The target was a bacterial acyl-CoA thioesterase of the YbgC/FadM family.

Target sequence: MQFRVYYEDTDAGGVVYHGRYLGFFERGRTEYFRERGFSVQELHDEGTIFPVVRMEIDFRYPARLDDLVQVEVEIASVGNTSFTLLQKLIRVTDEKLLSEAKVTLVCVSEEMKPKRLPTWLKELAGGV

Starting minibinder sequence: SRAAQMRMAHEWVPRPGGRYEITLKVTALTRERARRWAELFVRWLRRKNPWVDLIVVELEGLLN

All structures and effects reported here came from computational prediction, and none was measured.

The first mutant carried three mutations in the binder's first helix, F to I at position 41, W to Y at position 44 and K to Y at position 48, and its predicted binding was weaker. Originally, F41 had rested against target H18, G19, L22 and F59, W44 had touched target L22, and K48 had formed a salt bridge with target E26. The mutant could not be placed reliably, and no single mutation could be blamed. The starting design remained the incumbent.

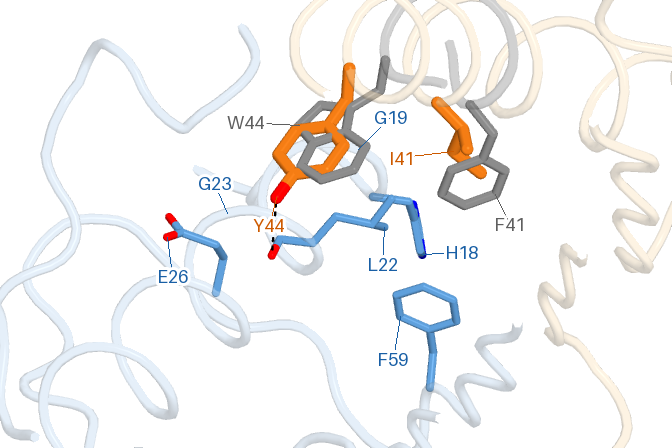
W to Y at position 44 and F to I at position 41 near target H18, L22, E26 and F59, with old side chains gray, new ones orange and target residues blue. Throughout, dashed lines are the polar contacts of just the one model drawn; the discussion ignores those that don't recur across predictions.

Changing W to I at position 12, in the binder's first strand, left predicted binding about the same. Isoleucine kept the backbone hydrogen bond and packing with target V53, but gave up contact with target P51 and M112 and a hydrogen bond to the V52 backbone. The indole's extra reach apparently added little, although the incumbent was retained.

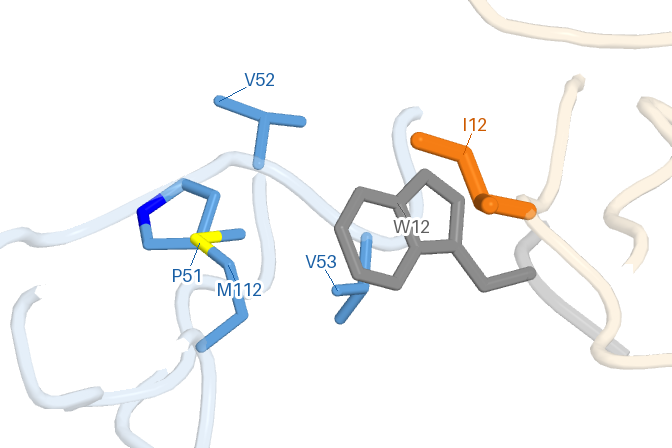
W to I at position 12, with target P51, V52, V53 and M112.

The helix mutation K to Q at position 48 was disfavored by the calculation. Neutral glutamine found no lasting partner in place of the salt bridge to target E26, and binder F41 also lost touch with target L22. A positive charge here may help hold the helix against the target.

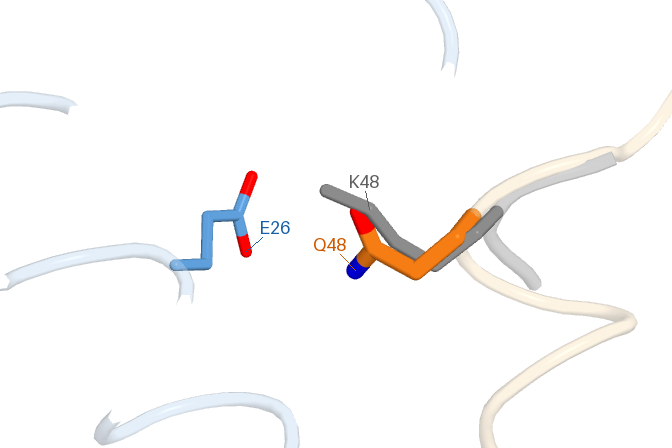
K to Q at position 48, with target E26.

In the first strand, M to W at position 6 was predicted to destabilize the complex severely. Methionine had lain against target H18 and F59 while its backbone hydrogen-bonded to that of F59. No dependable arrangement emerged for the mutant, so crowding by the rigid indole was only a plausible explanation.

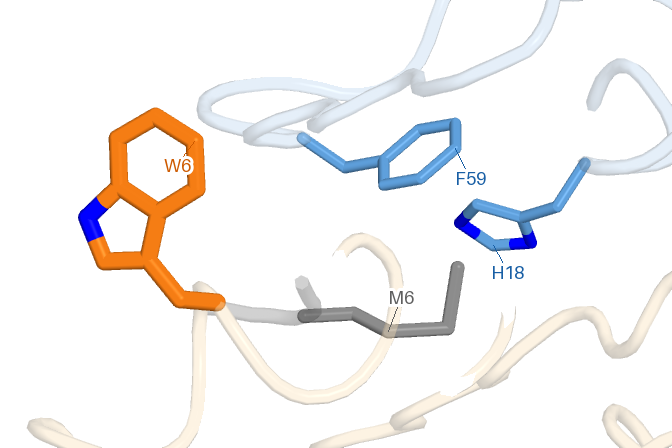
M to W at position 6, with the mutant laid onto the earlier design's pose beside target H18 and F59.

Combining M to Y at position 6, R to E at position 7 and F to W at position 41 made predicted binding far weaker. Both side chains that had shared target H18 and F59 became larger, and the arginine that had paired with target D58 became an acid. Crowding and charge repulsion could each have contributed, but the mutant's placement was too uncertain to show either.

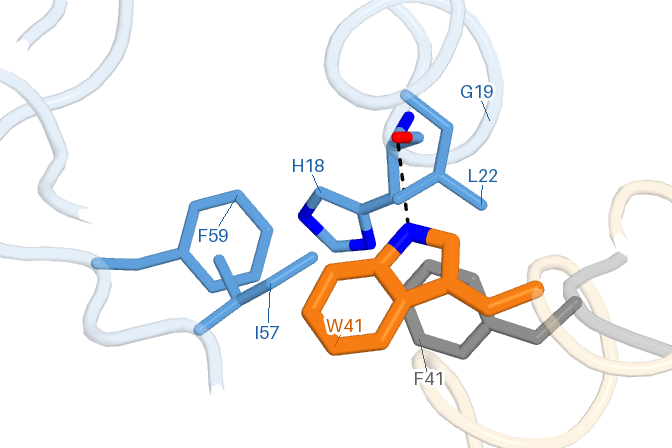
F to W at position 41, with target H18, G19, L22, I57 and F59.

Shortening E to D at position 11, in the first strand, was expected to hurt. Aspartate preserved both the packing and the salt bridge with target R54, but the binder shifted on the target. Keeping the ion pair with one less methylene may have compromised the fit elsewhere.

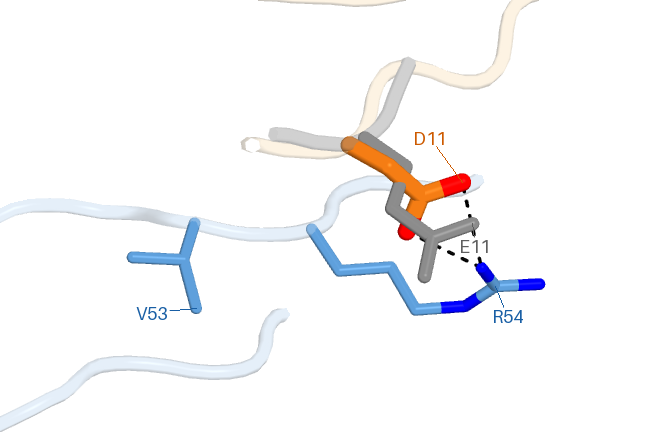
E to D at position 11, with target V53 and R54.

The mutation A to F at position 4, in the binder's N-terminal loop, was favored by the calculation and entered the incumbent. Alanine had made no persistent contact, whereas phenylalanine grazed target F59 and R60. Binder W51 meanwhile lost its contact with target M112. The ring's greater reach may have helped, though such faint contacts hardly explained the gain.

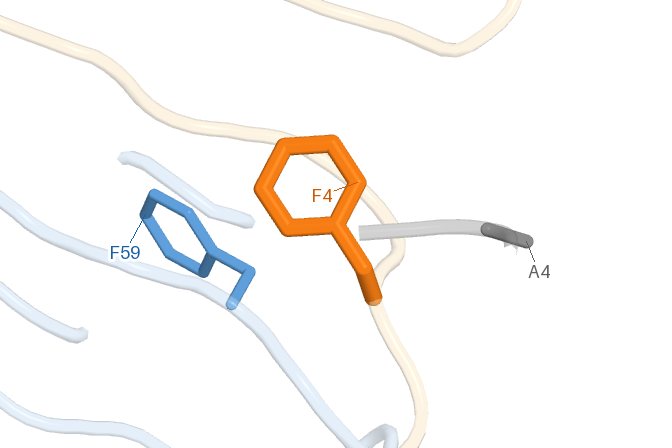
A to F at position 4 near target F59, with the old binder laid onto the new pose.

With F to T at position 4, predicted binding was weaker than for the new incumbent. Threonine settled against target D58 instead of reaching toward F59 and R60, which suggested that this contact was a poor substitute for those available to a ring.

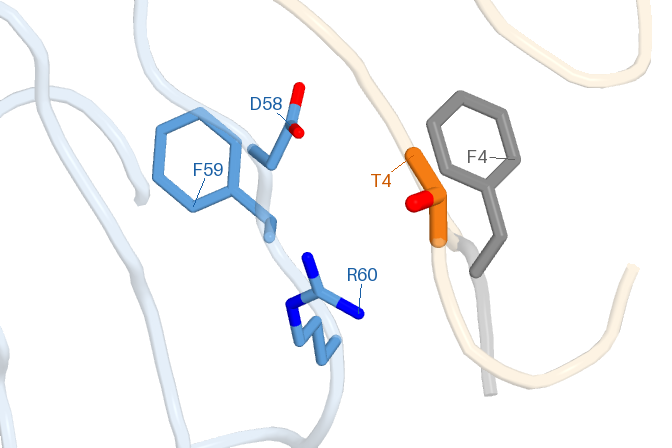
F to T at position 4, with target D58, F59 and R60.

The mutation F to V at position 4 was also disfavored. Valine, like threonine, lay against target D58 rather than F59 and R60. Since both a polar and a nonpolar branched residue fell short, size or shape probably mattered more than polarity, and F4 was kept.

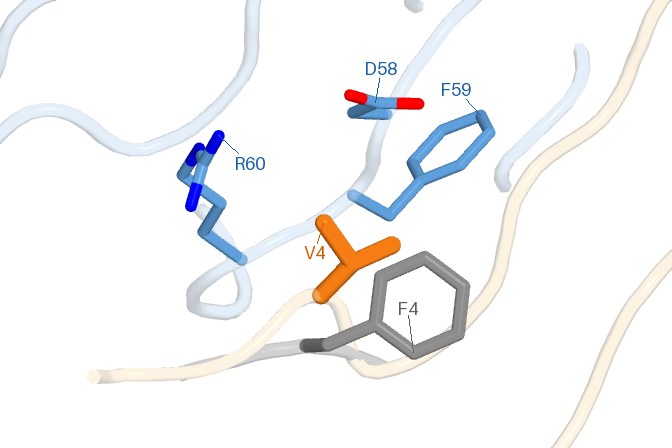
F to V at position 4, with target D58, F59 and R60.

Made in the design carrying F4, W to I at position 12 was predicted to stabilize the complex and was carried forward. Isoleucine again kept the backbone pairing and packing with target V53 while losing the hydrogen bond to V52. In this incumbent, tryptophan already lacked its contacts with target P51 and M112, so there may have been less to lose. The local contacts did not explain the gain itself, but a previously neutral mutation had fared differently in a new background.

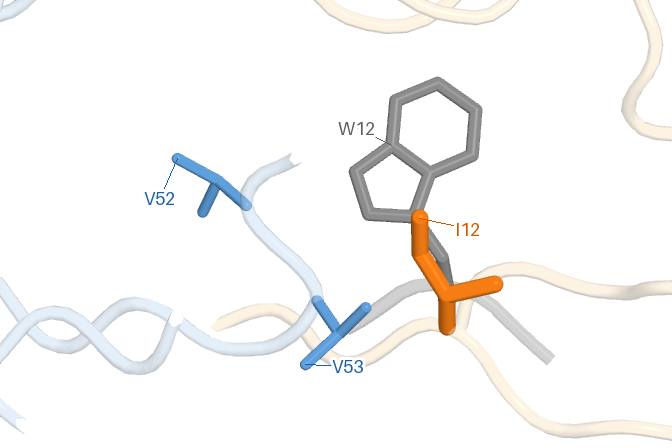
W to I at position 12, with target V52 and V53.

At the binder's N terminus, S to W at position 1 made no appreciable difference to the prediction and was not adopted. Serine had only brushed target R60 and Y61, and tryptophan found no stable contact, as might be expected at a mobile chain end.

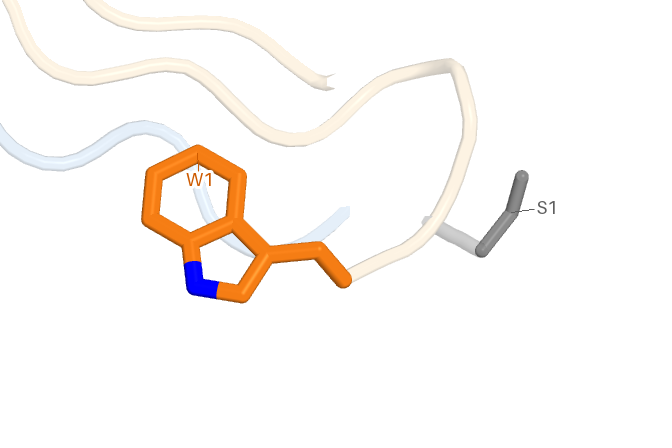
S to W at position 1, with the old binder laid onto the new pose and no target residue close enough to be drawn.

A mutant with F to M at position 4, H to D at position 10 and I to W at position 12 was strongly disfavored. In the incumbent, F4 had by now nestled among target H18, F59, R60, Y61 and P62, and methionine kept none of these contacts. The backbone bonds from positions 10 and 12 to target M55 and V53 also disappeared. The binder sat differently, with D10 just reaching target S82, and W12 touching target V53, V106 and P114 and making a backbone hydrogen bond to T81. Loss of the loop anchor and of strand pairing probably both mattered, but the mutations could not be separated.

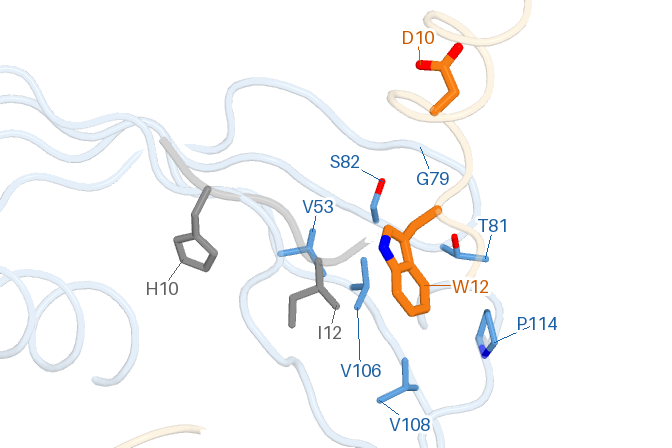
I to W at position 12 and H to D at position 10 near target V53, T81, S82, V106 and P114, with the old binder laid onto the new pose.

After M to L at position 8, in the middle of the first strand, predicted binding was much weaker. Leucine retained the backbone hydrogen bond with target I57 but no longer packed against it. Binder F4 also came away from target H18, F59 and R60, while binder Q5 paired with F59. The flexible, unbranched methionine seemed to fit where a branched residue of similar size could not, with effects that extended to the loop.

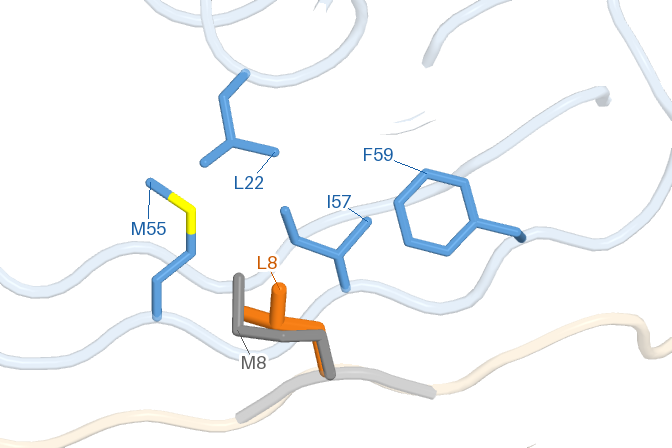
M to L at position 8, with target L22, M55, I57 and F59.

In the helix, W to T at position 37 was expected to help, and this mutant became the incumbent. Both residues lay against target H18, so the contacts offered no clear explanation. The smaller side chain may simply have been easier to accommodate there.

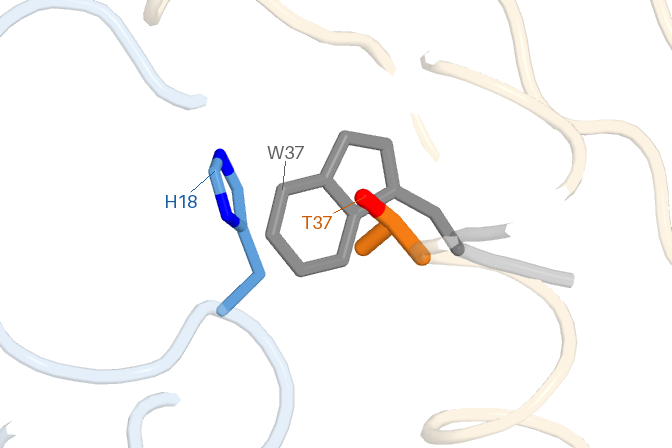
W to T at position 37, with target H18.

Together, M to A at position 6, H to Y at position 10 and T to L at position 23 left predicted binding essentially unchanged, and the incumbent stood. A6 kept the backbone bond and packing with target F59 but lost H18, Y10 engaged target M55 as histidine had, and position 23, in the second strand, stayed out of contact. The binder's loop rearranged: A3 met target Y61 and Q5 paired with target F59, while F4 lost its hold on target H18 and Y21. These gains and losses may have cancelled.

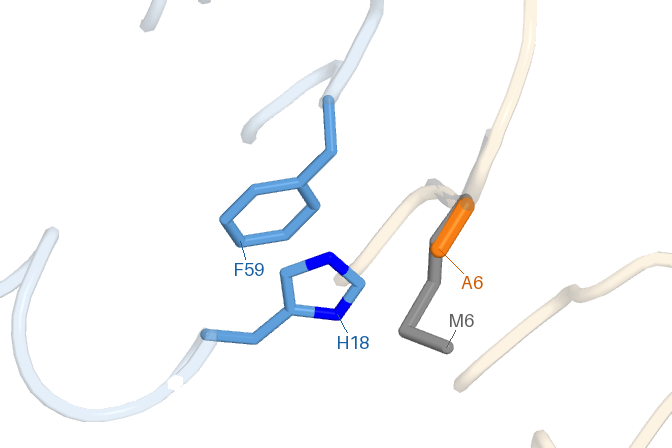
M to A at position 6, with target H18 and F59.

The combination of M to A at position 6, H to Y at position 10 and L to Q at position 40 was predicted to stabilize the complex, and all three mutations were kept. A6 and Y10 behaved as in the preceding mutant. On the helix, where leucine had made no lasting contact, Q40 lay against target Y17 and hydrogen-bonded to the backbone of H18 and G19. Binder F4 additionally reached target V15. The glutamine amide, well suited to pairing with exposed backbone groups, was the likeliest source of the gain, although the two mutants also differed at position 23.

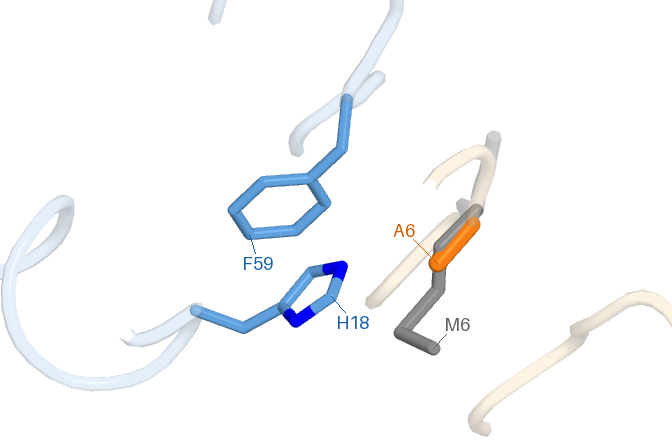
M to A at position 6, shown beside target H18 and F59.

Introducing F to N at position 4, R to W at position 7 and E to V at position 11 was expected to hurt. Asparagine only skimmed target H18, F59 and P62, where phenylalanine had been extensively packed. W7 lay against target E56 and D58, and V11 against target R54, but the salt bridges to D58 and R54 were gone. Nonpolar contact with these charged residues, even with a new hydrogen bond from binder T37 to target H18, apparently did not offset the combined losses.

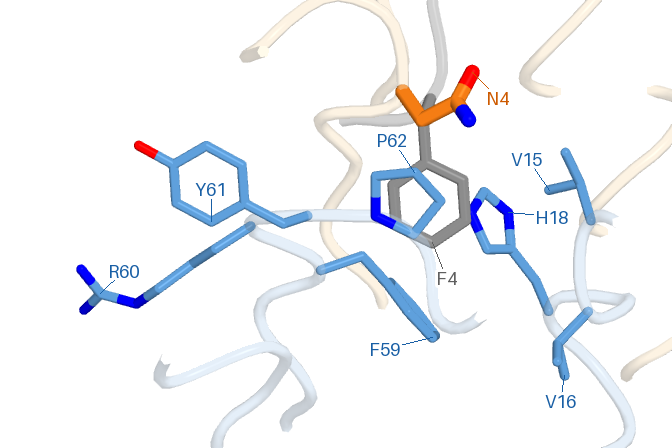
F to N at position 4, with target V15, H18, F59, R60, Y61 and P62.

The loop mutation Q to R at position 5 was neither favored nor disfavored, and it was not adopted. Glutamine had rested on target R60, whereas arginine made only glancing contact with target D58, F59 and R60. The added charge formed no salt bridge with D58.

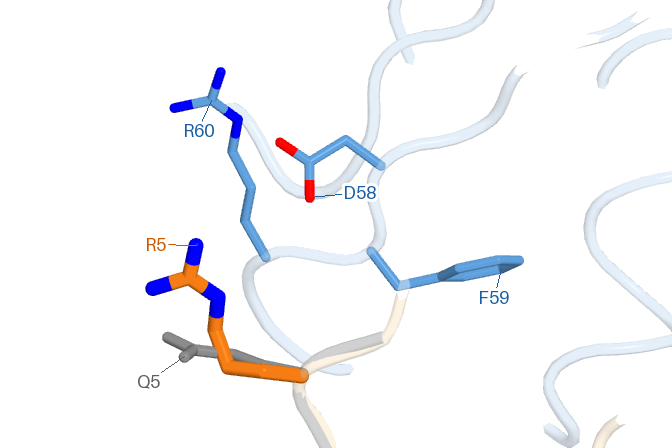
Q to R at position 5, with target D58, F59 and R60.

The best design overall therefore carried A to F at position 4, M to A at position 6, H to Y at position 10, W to I at position 12, W to T at position 37 and L to Q at position 40. Its predicted binding was far stronger than that of the starting design, and its interface was modelled with confidence.

Final sequence: SRAFQARMAYEIVPRPGGRYEITLKVTALTRERARRTAEQFVRWLRRKNPWVDLIVVELEGLLN

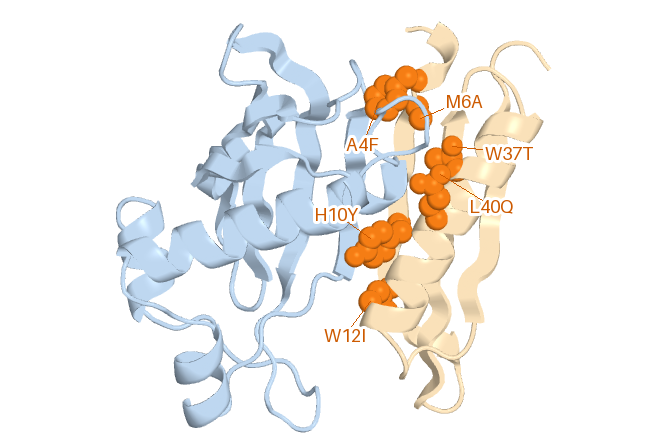
The whole final complex, with the target pale blue, the binder pale orange and the side chains that differ from the start as orange spheres.

Overall, the predictions favored a binder whose strand paired with the target backbone, through binder positions 6, 8, 10 and 12 opposite target F59, I57, M55 and V53. Along that strand they favored methionine at position 8 and, once F4 was present, isoleucine at 12, while accepting alanine or methionine at 6 and histidine or tyrosine at 10. Complementary charges accompanied the pairing, with binder R7, E11 and K48 facing target D58, R54 and E26, although only at position 48 was the charge removed on its own. In the loop, the preferred residue at position 4 was phenylalanine, which came to lie among target V15, H18, Y21 and F59 to P62. The favored helix placed aromatic F41 and W44 over the target surface around L22, a small threonine at 37 beside target H18, and a glutamine at 40 that could hydrogen-bond to the target backbone.

The predictions argued against tryptophan at binder position 6, small branched residues at 4 and glutamine at 48. They also disfavored two seemingly conservative choices, leucine at 8 and aspartate at 11. Acids at positions 7 and 10 and replacements for F41 or W44 appeared only in disfavored combinations, so the case against them was less certain.